Side-chain edits in a minibinder for a TonB C-terminal domain

A binder at this site had to cover nonpolar side chains on strands and loops while accommodating the charged and polar groups among them, which are costly to take out of water. The target was a TonB C-terminal domain-containing protein from Betaproteobacteria, and the binder was a helical protein of 80 residues. All structures and effects on binding were a prediction model's presumably reasonable guesses, and none was measured.

Target sequence: MESRKDGARHIYERNSARIYKGQLPPLMHAVGVLQVEVDSRGNVRNVNWMRAPSHVPDVMREIERTVRAAAPFPAPVRMGGVTYTDVWLWDKSGNFQLDTLTEGQRSK

Starting binder sequence: SRELIRLQNIMVHQAAKVMYKNEPSKDKELNRLFDQLIEAIAKGQVRRAIRVGIKLVLKYGSPESRRIARRVAREYKALQ

Modelled complex:
């Protein structure tokens, strides 16, 4: 199985201007869990919400667009494909973090 | 307030760790709690998000996450 970090780093590299740097945004707007199914060539086969932020469909559409625009994804040579799963943490400005790479929130 | 938003974000981060470790979830109660958390965040219901997040993490979180949830619960209570 590909490391979940490979998929997350790939999205970050393609979207660096939209990454909320540092701790989680002060006014989080949407949280969801998304699966991105990638074939052996790195093409996006499917994008599936495990936990959709369904009350904000505009954000759902923008996340899906962001993912598809990042293709091709890294894909393992020895496998028929890979599924990257991550938690999307989206603020009201349209910047985001992925849980795999988040710096978290200060507890104190 | 900013302090309540900070507590919400801490609990969302800890809940995210649970979601990743338990994916795909077949536990109906876990699914219900995540659905409630996601809804609360989308609707700006900060206090609800904190309470749901604490419940979720206390039940399903790692020992470290549960310690964090207990601390957040104390801070939340002090702000009420």

Each mutant was made from and compared with the working design, the best one so far. Edited residues always belonged to the binder, which met the target mainly through helices 1 and 2.

Phe34 to Arg, in helix 2, was predicted to be very harmful. The phenylalanine had rested against target Arg51, and the mutant could not be placed with confidence. Replacing an aromatic ring with a positive charge beside that arginine probably introduced repulsion.

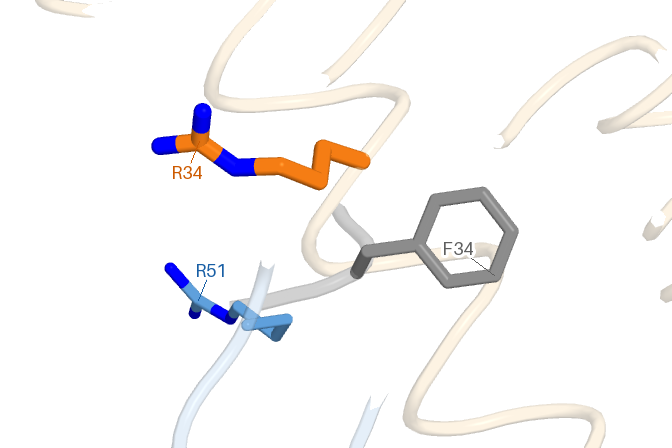
Phe34 to Arg near target Arg51, with the old side chain gray, the new one orange and target residues blue. Here and below, any dashes link polar atoms that lie close in one sampled model; the text counts only contacts that most of the models share.

Tyr20 to Glu, in helix 1, gave a predicted loss. Tyrosine had packed against target Arg4 and hydrogen-bonded to it. Glutamate formed a salt bridge there and touched target Val87, but repulsion from nearby target Asp86 and Asp99 may have outweighed both.

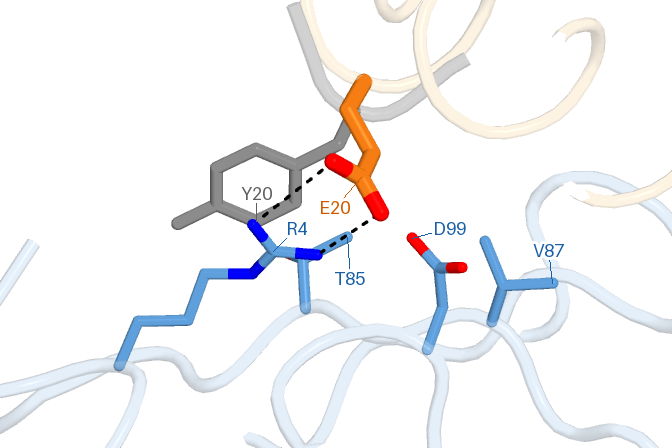
Tyr20 to Glu, with target Arg4, Val87 and Asp99.

His13 to Met, Glu39 to Met and Lys43 to Ile were together predicted to be harmful. His13 had lain against target Gly104, whereas Met13 only grazed target Asp99 and Gln105. In helix 2, position 39 still met target His55 and position 43 still lacked a steady partner. This suggested position 13 as the cause, although no edit was isolated.

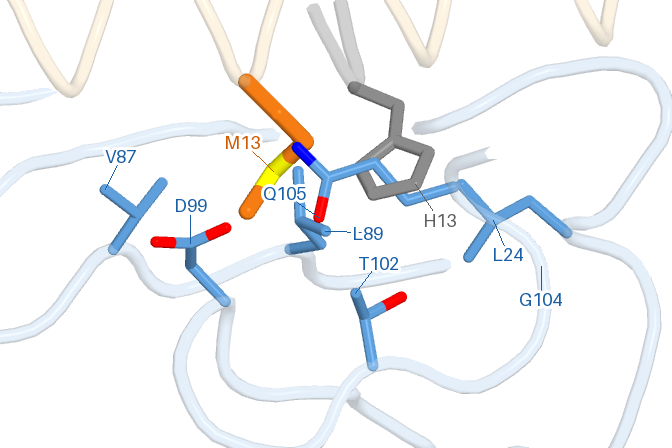
His13 to Met, with target Asp99, Gly104 and Gln105.

Ala42 to Lys, in helix 2, brought a large predicted loss. Alanine had lightly touched target His29 and His55, and no reliable complex emerged with lysine. There was probably too little room for a long, charged side chain.

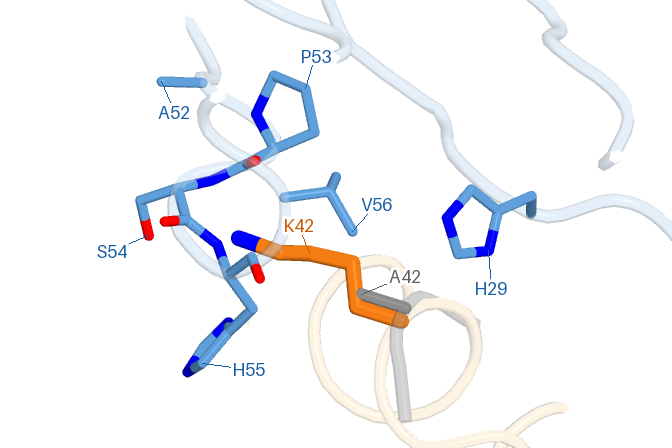
Ala42 to Lys, overlaid on the earlier pose, with target His29, His55 and Val56.

Asn9 to Met, in helix 1, was predicted to be harmful. Asparagine had hydrogen-bonded to the backbone of target Pro25 and contacted target Leu24 and Gln105. Methionine kept only Gln105, and binder Ile10, Val12 and His13 also lost contacts. The amide may therefore have held this stretch of helix in place.

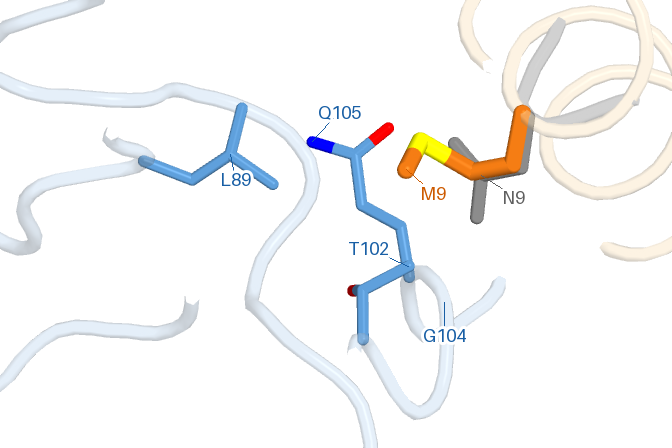
Asn9 to Met, with the old binder overlaid on the new pose near target Gly104 and Gln105.

Combining Gln8 to Val, Ala16 to Asn and Ala42 to Ser produced a large predicted loss and left the binder's position uncertain. Ala16 had sat against target Val87 and Asp99, while Gln8 and Ala42 had only brushed target loops. Crowding at position 16 was plausible, but the three effects could not be separated.

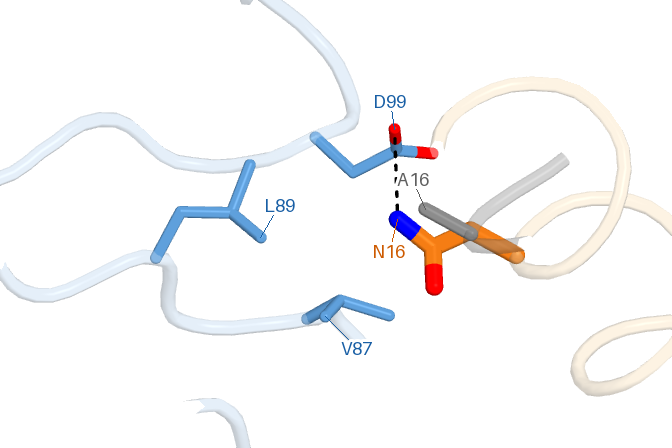
Ala16 to Asn, with target Val87, Leu89 and Asp99.

The mutant carrying Arg6 to Ile, Asn9 to Leu and Arg71 to Pro showed a large predicted loss, with no dependable placement. Both arginines had only skimmed the target's C-terminal tail. Leucine could not supply the hydrogen bond of Asn9, and proline could have disrupted helix 4, so either might have contributed.

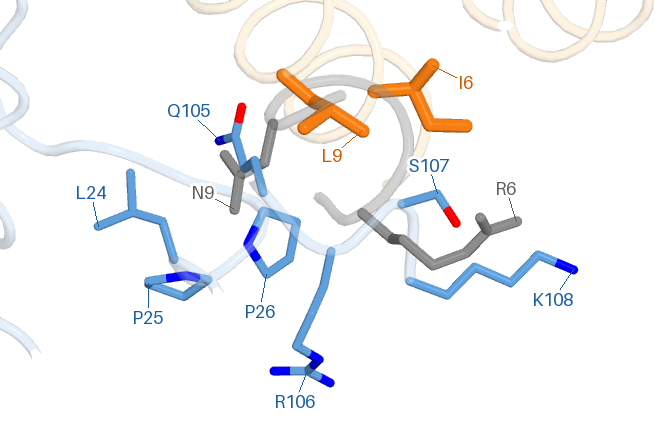
Asn9 to Leu and Arg6 to Ile, with target Leu24, Pro25 and Gln105 through Lys108.

Ile38 to Trp, in helix 2, was predicted to be harmful. Isoleucine had rested on target Pro53, whereas tryptophan reached target Val31, Gly32, Val33 and Arg51. The binder shifted, and its Asn9 lost the backbone hydrogen bond. The bulky ring apparently gained local packing at the expense of helix 1.

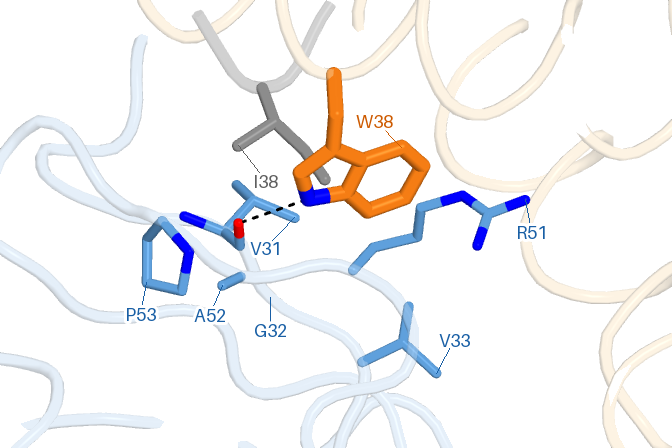
Ile38 to Trp, with target Val31, Val33, Arg51 and Pro53.

Glu23 to Trp, in the loop after helix 1, led to a predicted loss. Tryptophan settled against target Met50, which glutamate had scarcely reached. However, the binder moved, its Ile10 and His13 lost contacts, and its Tyr20 no longer hydrogen-bonded to target Arg4. Added bulk again seemed to disturb the wider fit.

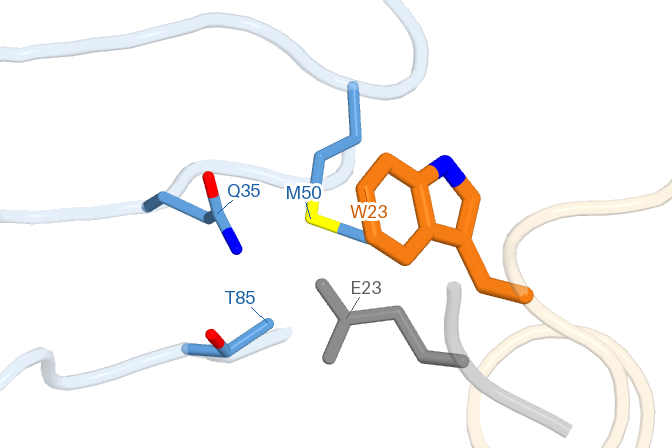
Glu23 to Trp, with target Gln35, Met50 and Thr85.

Asn9 to Asp, Ile41 to Arg and Glu75 to Met were jointly predicted to be very harmful, and no trustworthy complex resulted. Ile41 in helix 2 had covered target Met28, His29 and Val31, a largely nonpolar patch likely to suit arginine poorly. Aspartate lacked the hydrogen-bond donor of Asn9, while Glu75 in helix 4 had been peripheral. No single edit could be blamed.

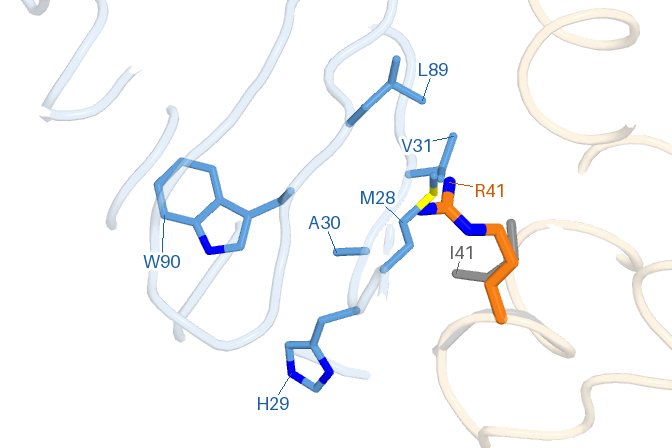
Ile41 to Arg, overlaid on the earlier pose, with target Met28, His29 and Val31.

Ala16 to Ile, in helix 1, caused a large predicted loss. Alanine had fitted against target Val87 and Asp99, but the mutant found no convincing position. A branched side chain probably kept the helix from approaching closely enough.

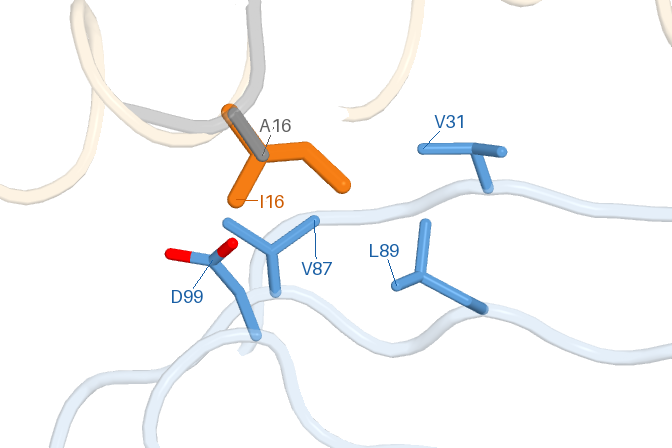
Ala16 to Ile, overlaid on the earlier pose, with target Val87, Leu89 and Asp99.

For Met19 to Gly, Tyr20 to Trp and Glu39 to Thr together, the predicted loss was large and the complex was poorly defined. Met19 had spanned target Val33, Arg51 and Val87, and glycine offered no side chain there and tends to weaken helices. The changes facing target Arg4 and His55 could also have mattered.

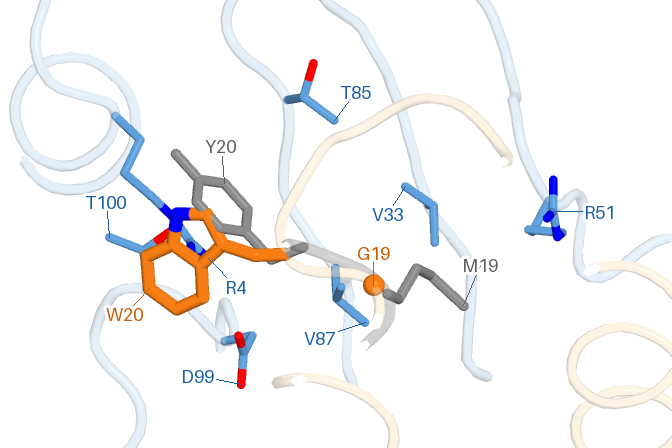
Tyr20 to Trp and Met19 to Gly, overlaid on the earlier pose, with target Arg4, Val33, Arg51 and Val87.

His13 to Gln, in helix 1, was predicted to be helpful and entered the working design. Where histidine had leaned on target Gly104, glutamine contacted target Leu24 and Thr102 and hydrogen-bonded to the backbone of target Gln105. Elsewhere, binder Pro24 met target Met50, and binder Tyr20 lost its hydrogen bond. The flexible amide probably helped by pairing with backbone, which the methionine tried earlier was poorly equipped to do.

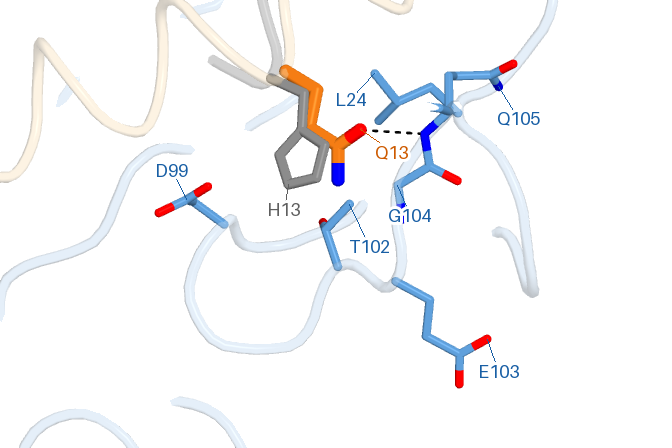
His13 to Gln, with target Leu24, Thr102 and Gln105.

Glu23 to Ala yielded a predicted gain and was carried forward. In the working design, glutamate had come to lie against target Val33 and form a salt bridge with target Arg51. Alanine gave up the bridge and nestled against target Val33 and Met50. Given the tryptophan result, this loop position seemed to suit a nonpolar group only if it was small.

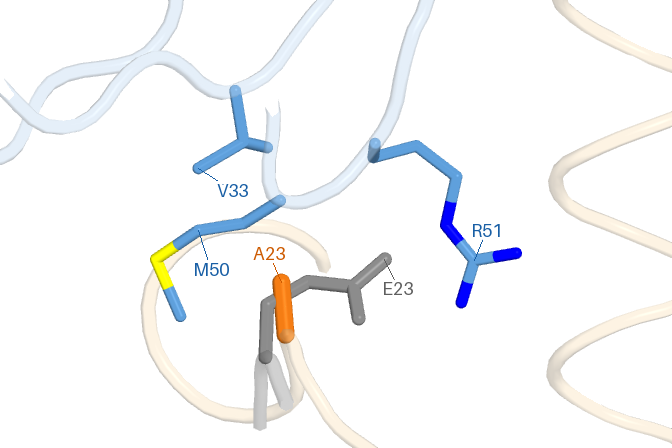
Glu23 to Ala, with target Val33, Met50 and Arg51.

Lys17 to Trp, in helix 1, was predicted to be very harmful. Lysine had formed a salt bridge with target Asp99, which tryptophan hardly touched, and binder Met19 lost contact with target Val87. A new hydrogen bond from binder Arg71 to target Ser107 apparently could not make up for the missing charge pair.

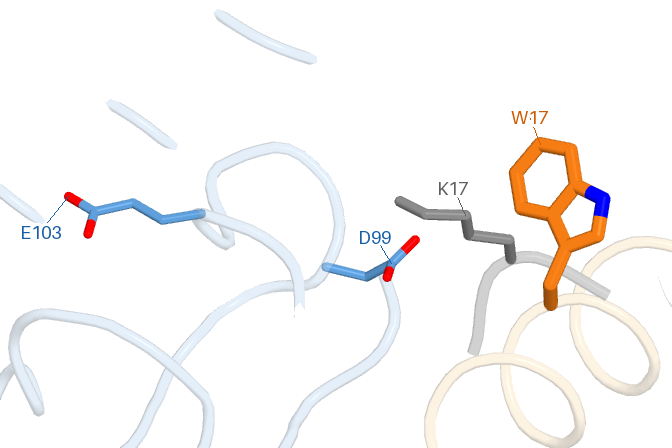
Lys17 to Trp, with target Asp99 and Glu103.

Ile38 to Leu was predicted to be harmless, but offered no advantage and was not kept. Packing moved from target Arg51 and Pro53 to target Val31. Binder Tyr20 gained a contact, while binder Ala16, Met19 and Asn31 lost some. The similar size of leucine may explain this tolerance, which the contacts alone did not.

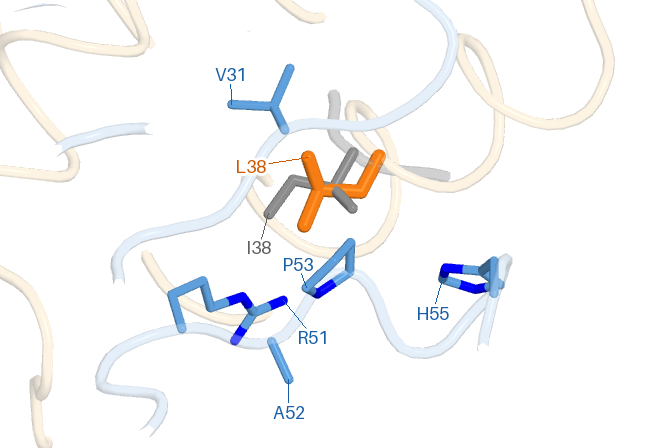
Ile38 to Leu, with target Val31, Arg51 and Pro53.

Phe34 to Leu made little predicted difference, and the working design stayed as it was. Leucine still lay against target Arg51, although binder Gln13 and Pro24 lost packing on target Thr102 and Met50, respectively. An aromatic ring thus appeared unnecessary if the side chain remained nonpolar.

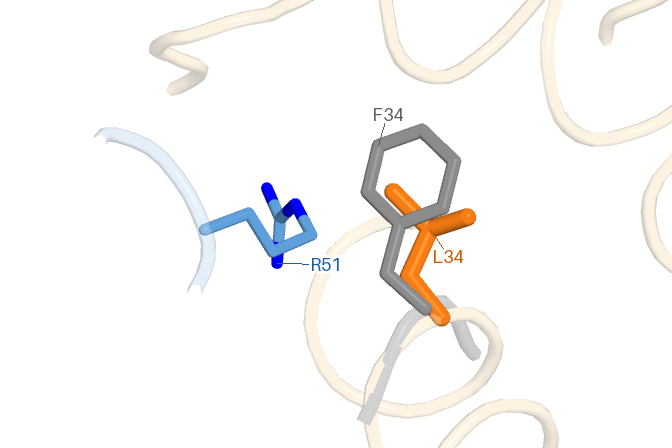
Phe34 to Leu, with target Arg51.

Phe34 to Leu, Ile41 to Val and Glu64 to Lys together gave a predicted gain, and all three were kept. Leu34 stayed on target Arg51, and the shorter Val41 retained target Met28 and His29 while releasing Ala30 and Val31. Binder Asn9, Val12 and Ala42 newly reached target Met28, Val31 and Val56, respectively, so valine may have let the helices settle closer. Position 64 in helix 4 had no steady contact before or after. Since Leu34 alone had been neutral, the gain presumably required at least one of the other edits.

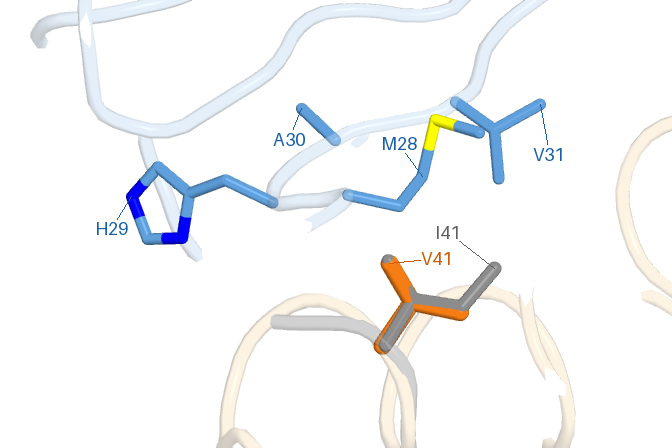
Ile41 to Val, with target Met28, His29, Ala30 and Val31.

Pro24 to Asn, in the loop after helix 1, was predicted to be neutral and was not adopted. Both side chains merely brushed target Met50, suggesting that this position contributed little.

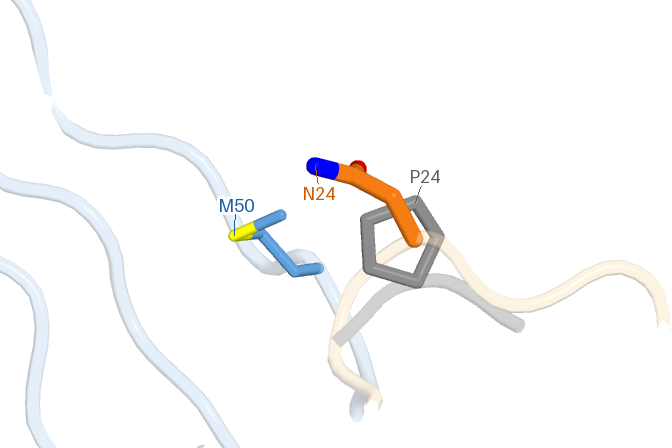
Pro24 to Asn, with target Met50.

The best design overall carried His13 to Gln, Glu23 to Ala, Phe34 to Leu, Ile41 to Val and Glu64 to Lys. It showed a large predicted gain over the start, and its interface was modelled with confidence. In this complex, binder Gln13 hydrogen-bonded to target Gln97, so its partner had changed along the way.

Final binder sequence: SRELIRLQNIMVQQAAKVMYKNAPSKDKELNRLLDQLIEAVAKGQVRRAIRVGIKLVLKYGSPKSRRIARRVAREYKALQ

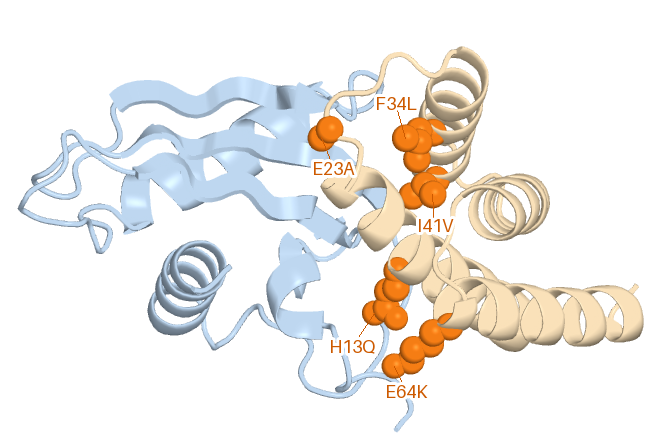
The final complex, with the target pale blue, the binder pale orange and side chains that differ from the start as orange spheres.

In helix 1, the predictions favored amides at positions 9 and 13, a small alanine at 16 against target Val87 and Leu89, and lysine at 17 to pair with target Asp99 and Glu103. Binder Val12 and Met19 covered the nonpolar surface formed by target Met28, Val31, Val33 and Val87, and tyrosine was preferred at 20 beside target Arg4. In the following loop, alanine at 23 suited target Val33 and Met50.

In helix 2, they favored leucine or phenylalanine at 34 against target Arg51, whose polar partners were binder Asn31 and Asp35. Isoleucine or leucine suited position 38, valine suited 41 in the combination tested, and alanine suited 42. The predictions argued against added bulk at 16, tryptophan at 17, 23 or 38, positive charge at 34 or 42, negative charge at 20, and removal of the amide at 9.